Q: Which surface of the target does the binder cover?

A: A mostly helical face of an HTH iclR-type domain-containing protein from Burkholderiales, where leucines and phenylalanines form a hydrophobic patch among serines and charged side chains.

Q: Here is the target: MSAAADKDVSAQVLRALAMLEVLSGELPNGMSNKDIATALDCPAPYVTRTAATLIDKGWVERTPEGRFRITSRFSQLSVRTLRAFEKCAQQLDDMKRNYLLG

And here is the starting design, a 75-residue minibinder: SIEEKIEEIKKLAEEILDLMDEMREALNALEKSDDDDESIELIKKIDKAFIRMLRSAVKILDLIIEIEEEIAEEQ

Here is the predicted structure of the unmutated complex.
């Protein structure tokens, strides 16, 4: 993948993460498309396109009022990820102690 | 330079470790909380820290790709 294509993909990922970050502050009510576009300083069509991807992934949902918000599935993912890292960190500490005691 | 990019990667990795500590503290508090409003705020804190970790991880990946390209050009 070329460097230019890599930068385009990273920018799209970072925009999706920026959307998730502003939405994380607005639980449980969520945000309208307009408010998201303003917070991200981007055109509304980009908000719509990015939100559609996140909805398809199950990380964002529409409220009955038509706003976007982070799902509990995403919050559960964040907690499971932290617990997995804590397990890995313990395993690495055990390995490090074993090499240094060897 | 490659050295500057390696230093930036180190700073981003340290930030990720700090965010993990923040998430751990918030999760411990969430597990002990009996108050719904407090629990919502703790969930927000955990999600925000996690998202920031992901952003830092993407920046690290971009820097790694740039370093690999610079090494290839020197050959």
């Amino acid at each position: 993948m070329s460097a230019a294509a890599d930068k385009d993909v990273s920018a799209q990922v970072l925009r999706a993460l920026a959307m998730l970050e502003v939405l994380s502050g607005e639980l449980p009510n969520g945000m309208s498309n307009k408010d998201i576009a303003t917070a991200l300083d981007c055109p509304a069509p980009y908000v719509t396109r990015t939100a559609a991807t996140l909805i398809d992934k199950g990380w964002v949902e529409r409220t009955p009022e038509g706003r976007f918000r982070i799902t509990s599935r995403f919050s559960q993912l964040s907690v499971r990820t932290l617990r997995a890292f804590e397990k890995c960190a313990q395993q690495l500490d055990d390995m490090k102690r074993n090499y240094l005691l060897g | 330079s490659i050295e500057e990019k390696i230093e930036e990667i180190k700073k981003l990795a340290e930030e990720i470790l700090d965010l993990m500590d923040e998430m751990r503290e918030a999760l411990n508090a969430l597990e002990k909380s009996d108050d719904d409003d407090e629990s919502i705020e703790l969930i927000k804190k955990i999600d925000k820290a996690f998202i920031r970790m992901l952003r830092s991880a993407v920046k690290i990946l971009d820097l790694i790709i740039e370093i690999e390209e610079e090494i290839a050009e020197e050959q």

How should I read the outcomes?

A: All structures and outcomes here are model predictions, untested by experiment. Each round mutates the best binder so far, the template, and is judged against it.

Q: What do F50H and I65K, in the binder's second helix, do?

A: They are expected to leave affinity about the same, so the template stays. F50 lies against target F74, L77, S78 and T81. Histidine gives up F74 but hydrogen-bonds to S78 and T81, perhaps an even trade. Position 65 only grazes the target, at D6 before and D8 after.

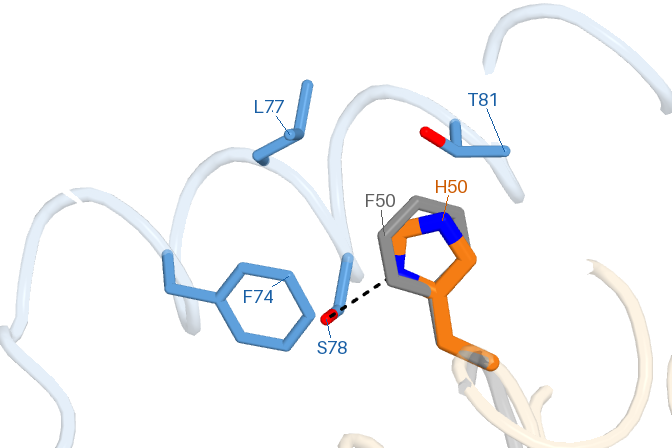
F50H is shown with the old side chain in gray, the new one in orange, and target F74, L77, S78 and T81 in blue. Here and below, any dashes link polar atoms that lie close in one sampled model; the text follows the consensus of the predictions, so the two can differ.

Q: What about F50H with D47N and M53I?

A: That variant is far less likely to bind, by the model. In the template, D47 hydrogen-bonds to target S75 and S78, while M53 has no stable partner. The variant cannot be placed reliably, so its contacts offer no explanation.

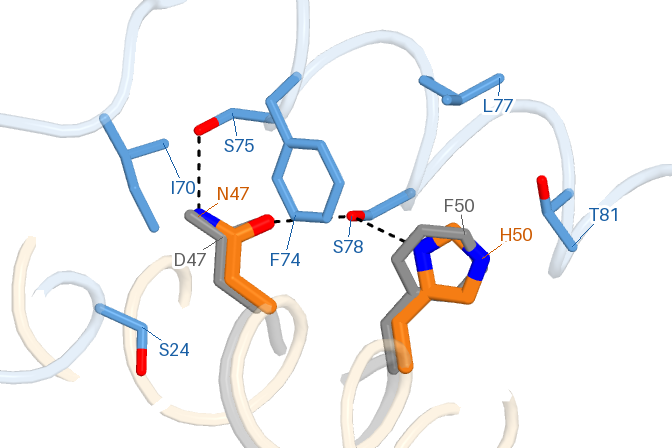
D47N and F50H appear with target F74, S75, L77, S78 and T81.

Q: And D47N with F50N?

A: The pair is expected to reduce affinity, and the binding geometry is uncertain. A small, polar asparagine may cover target F74 and L77 less well than a ring does, though neither mutation is tried alone.

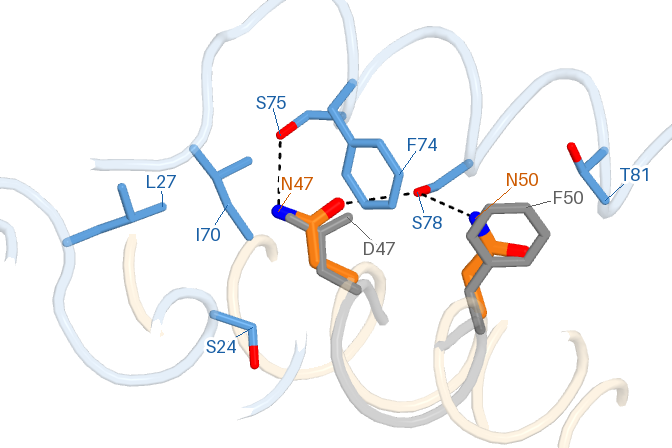
D47N and F50N are drawn beside target F74, S75, S78 and T81.

Q: How does the round with I40R, L54G and D62E go?

A: Binding becomes much less likely, by the model, and no dependable arrangement emerges. Beforehand, I40 skims target L27, L54 rests on target L17, and D62 hydrogen-bonds to target S10. Glycine removes a hydrophobic side chain and tends to loosen helices, which may contribute.

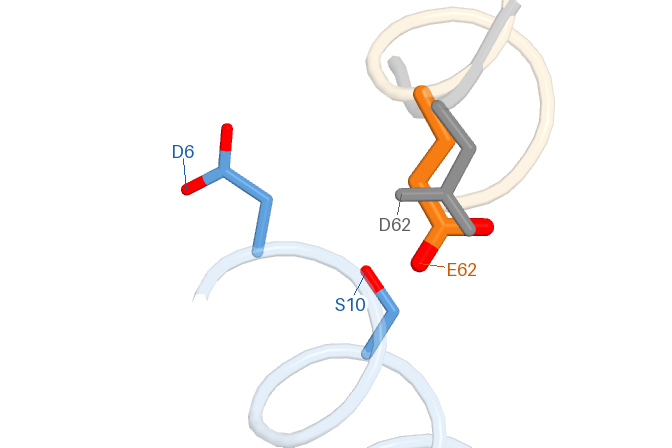
D62E, overlaid on the template's pose, is shown near target D6 and S10.

Q: What happens with D47N, K48R and M53V?

A: Together they are expected to enhance affinity, and this becomes the template. N47 keeps the contact with target F74 and the hydrogen bond to S75, but loses the bond to S78. Position 48 shifts its light touch from target E21 and S24 to S24 and G25, and position 53 stays off the interface. Elsewhere, binder R24 gains target L82, while binder K44 loses its bond to target L27's backbone and binder R55 leaves target L14. These mixed changes don't clearly explain the gain.

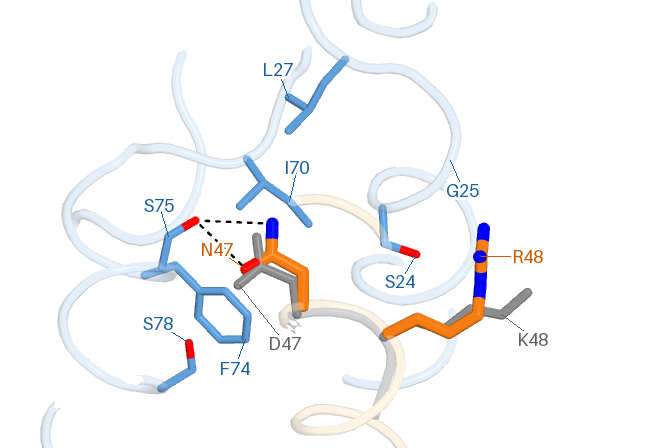
D47N and K48R appear with target S24, G25, F74, S75 and S78.

Q: From there, what do N47I, R48S and R52Y do?

A: They are expected to reduce affinity sharply. I47 touches target S24, I70, F74 and S75 but cannot hydrogen-bond through its side chain. S48 just brushes target S24, and Y52 loses arginine's faint contact with target E21. The missing bond to S75, or less positive charge near E21, could be responsible.

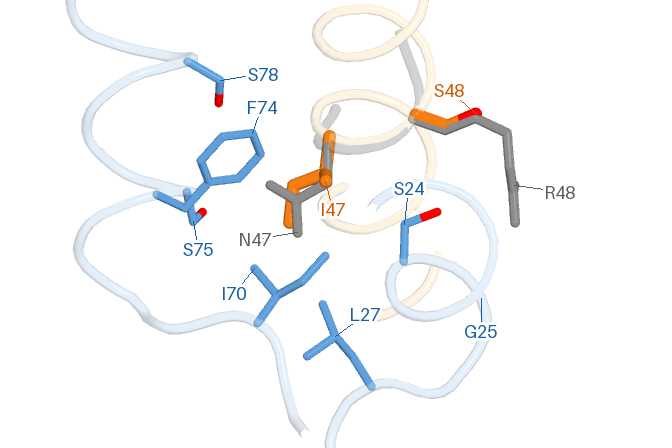
N47I and R48S are shown among target S24, I70, F74 and S75.

Q: And R48V with L54R?

A: By the model, this design is far less likely to bind. Its placement is unresolved, but arginine would bring a charge to where L54 meets target L17, plausibly a poor match. R48 has only glancing contacts to lose.

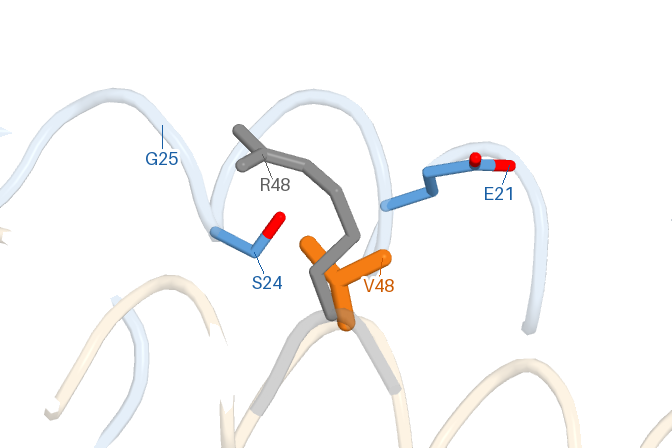
R48V, laid onto the template's pose, appears with target E21, S24 and G25.

Q: What of R24Q, I51V and L54Y?

A: A large reduction in affinity is expected, with no trustworthy structure for the complex. In the template, first-helix R24 forms a salt bridge with target E86, and I51 nestles among target L17, L20, E21 and F74. Glutamine removes the charge, valine is shorter, and tyrosine may crowd target L17; any of these could matter.

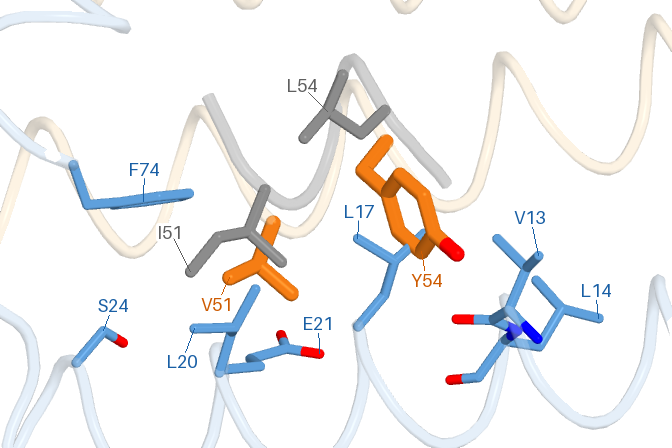
I51V and L54Y are superimposed on the template's pose beside target L14, L17, L20 and F74.

Q: How about R48D, F50Y and R55N?

A: They make binding much less likely, by the model. Y50 keeps the ring's contacts and adds a hydrogen bond to target T81. However, D48 puts negative charge beside target E21, and N55 trades a salt bridge to E21 for contact with target L17, which binder I51 loses. Poorer charge matching is a reasonable suspect.

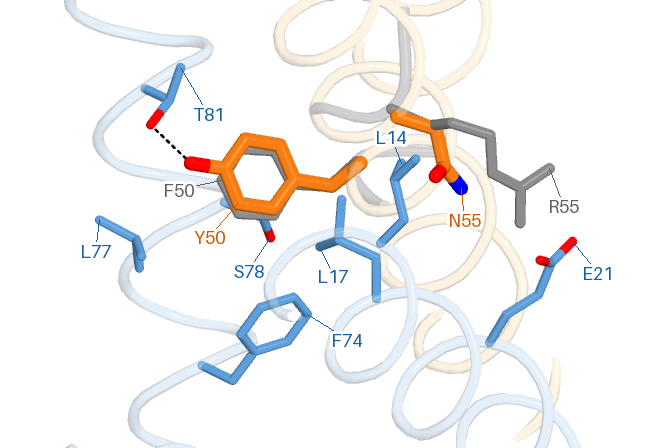
F50Y and R55N are drawn with target L17, E21, F74 and T81.

Q: What follows from M20I, K44S and F50E?

A: Affinity is expected to fall steeply. I20 still meets target F85, and S44 bonds to target S24's backbone instead of G25's. E50 hydrogen-bonds to target T81 but loses L77, and binder E31 loses its salt bridge to target R83. Burying glutamate's charge in a largely hydrophobic site may be costly.

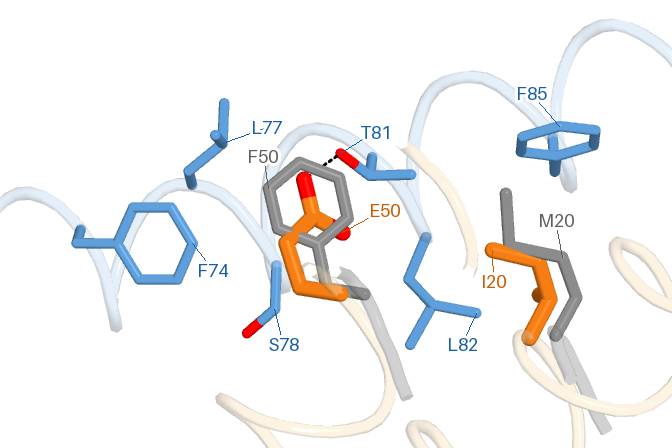
F50E and M20I appear with target F74, L77, T81 and F85.

Q: And the round with R48K and L54P?

A: The variant is far less likely to bind, by the model, which finds no reliable placement. Lysine preserves the charge at 48, whereas proline replaces the leucine facing target L17 and probably distorts the second helix.

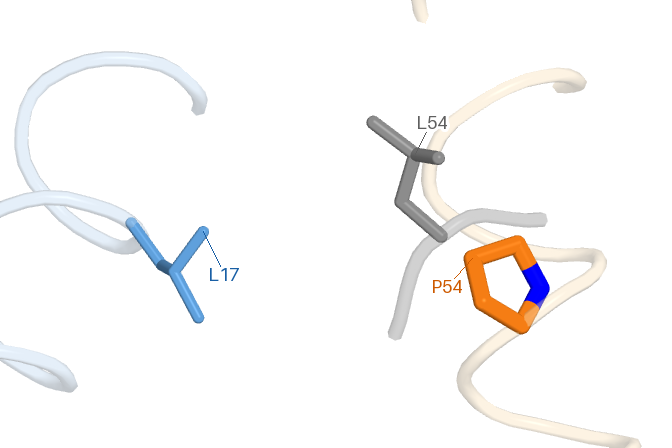
L54P is shown beside target L17.

Q: What do E31Y, I46N and I51H bring?

A: They are expected to reduce affinity greatly. Y31 forfeits the salt bridge to target R83, while N46 turns a slight contact with target S78 into a hydrogen bond. H51 bonds to target E21's backbone but leaves L17, and binder M23 loses target L82. The new polar bonds apparently fail to offset the losses.

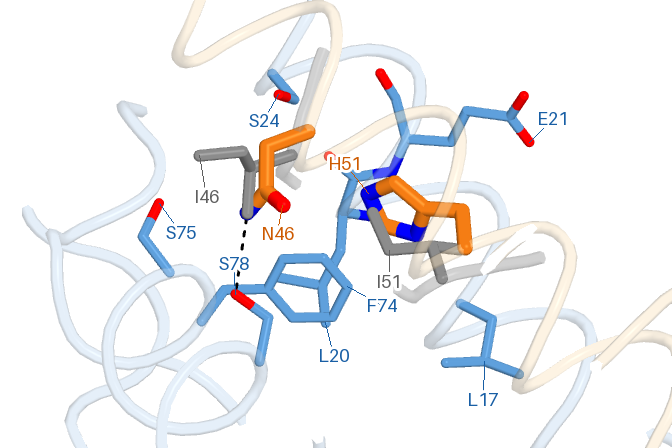
I51H and I46N are drawn among target L17, L20, E21, F74 and S78.

Q: How do M20Q, I46V and I51M fare?

A: Binding is much less likely, by the model, and the new contacts cannot be assigned. Glutamine is more polar than the methionine facing target F85, and flexible methionine may fit position 51's hollow less well than isoleucine. I46 only skims target S78 to begin with.

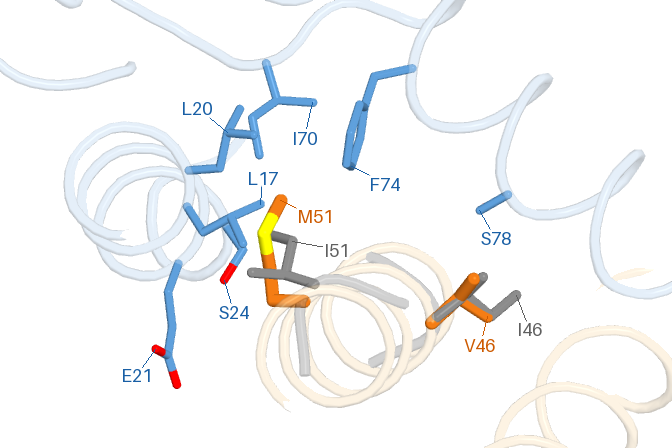
I51M and I46V, overlaid on the template's pose, appear with target L17, L20, F74 and S78.

Q: What about M20F and K44S?

A: These are expected to enhance affinity greatly, and both enter the template. Where M20 reaches only target F85, F20 spans T81, L82 and F85, so the ring may cover that patch more fully. S44 exchanges lysine's contacts with target G25 and L27 for a bond to S24's backbone. Binder E66 gains a salt bridge to target K7, while binder E31 loses its bridge to target R83.

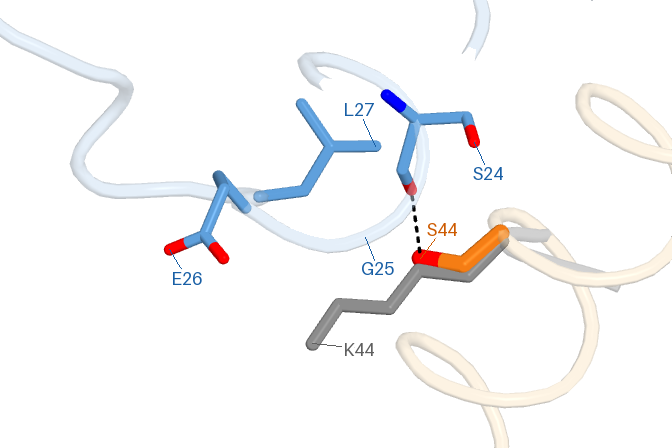
K44S is shown with target S24, G25, E26 and L27.

Q: And S1G, F50H and I65K?

A: The design is about as likely to bind as before, by the model, so the template stands. Position 1 stays clear of the target. H50 keeps phenylalanine's partners and hydrogen-bonds to target S78 and T81. K65 replaces packing on target D6 with a salt bridge, but binder E66 loses target K7.

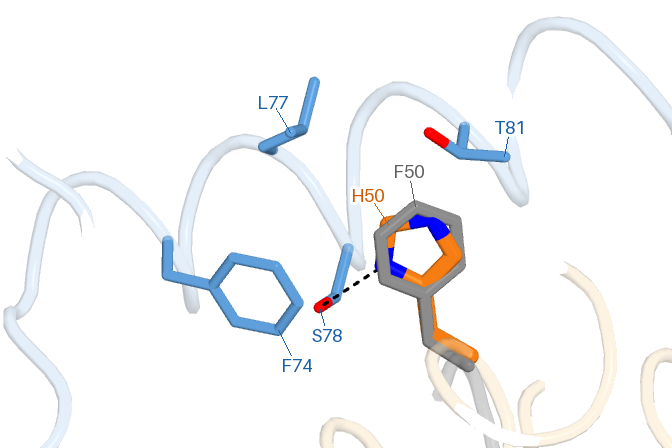
F50H appears against target F74, L77, S78 and T81.

Q: What do S44K, L61G and I65K do?

A: Little change in affinity is expected, and the template is kept. K44 moves from target S24 back to G25 and L27, position 61 has no steady partner either way, and K65 adds a salt bridge while still touching target D6. This hints that F20 matters more than S44, though no variant isolates it.

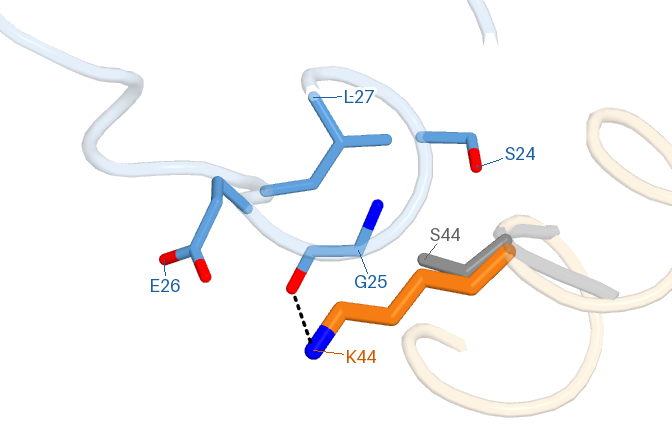
S44K is drawn beside target S24, G25, E26 and L27.

Q: Which design is best overall?

A: The one carrying M20F, K44S, D47N, K48R and M53V. By the model, it is far more likely to bind than the starting design, and its interface is confidently predicted.

Its sequence is: SIEEKIEEIKKLAEEILDLFDEMREALNALEKSDDDDESIELISKINRAFIRVLRSAVKILDLIIEIEEEIAEEQ

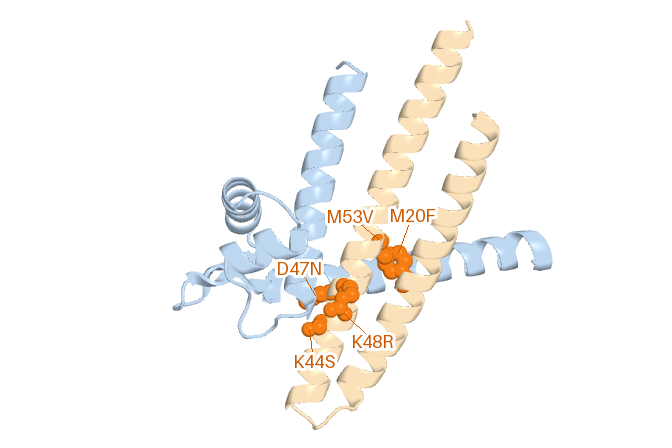
The whole final complex shows the target in pale blue and the binder in pale orange, with side chains that differ from the start as orange spheres.

Q: What does this target want from a binder?

A: The predictions favor a hydrophobic center spread over two helices. On the first, binder F20 covers target T81, L82 and F85, with binder M23 alongside. On the second, they favor phenylalanine or histidine at 50, isoleucine at 51 between target L17, L20 and F74, and leucine at 54 against target L17.

Around that center, they favor polar partners: asparagine at 47 for target S75, arginines at 52 and 55 for target E21, and arginine at 24 for target E86. Binder positions 44 and 65 seem more forgiving.

Because the mutations come in groups, the warnings are inferences: avoid negative charge at 50 or near target E21, removing the hydrogen bond at 47, replacing I51, and putting glycine, proline, charge or extra bulk at 54.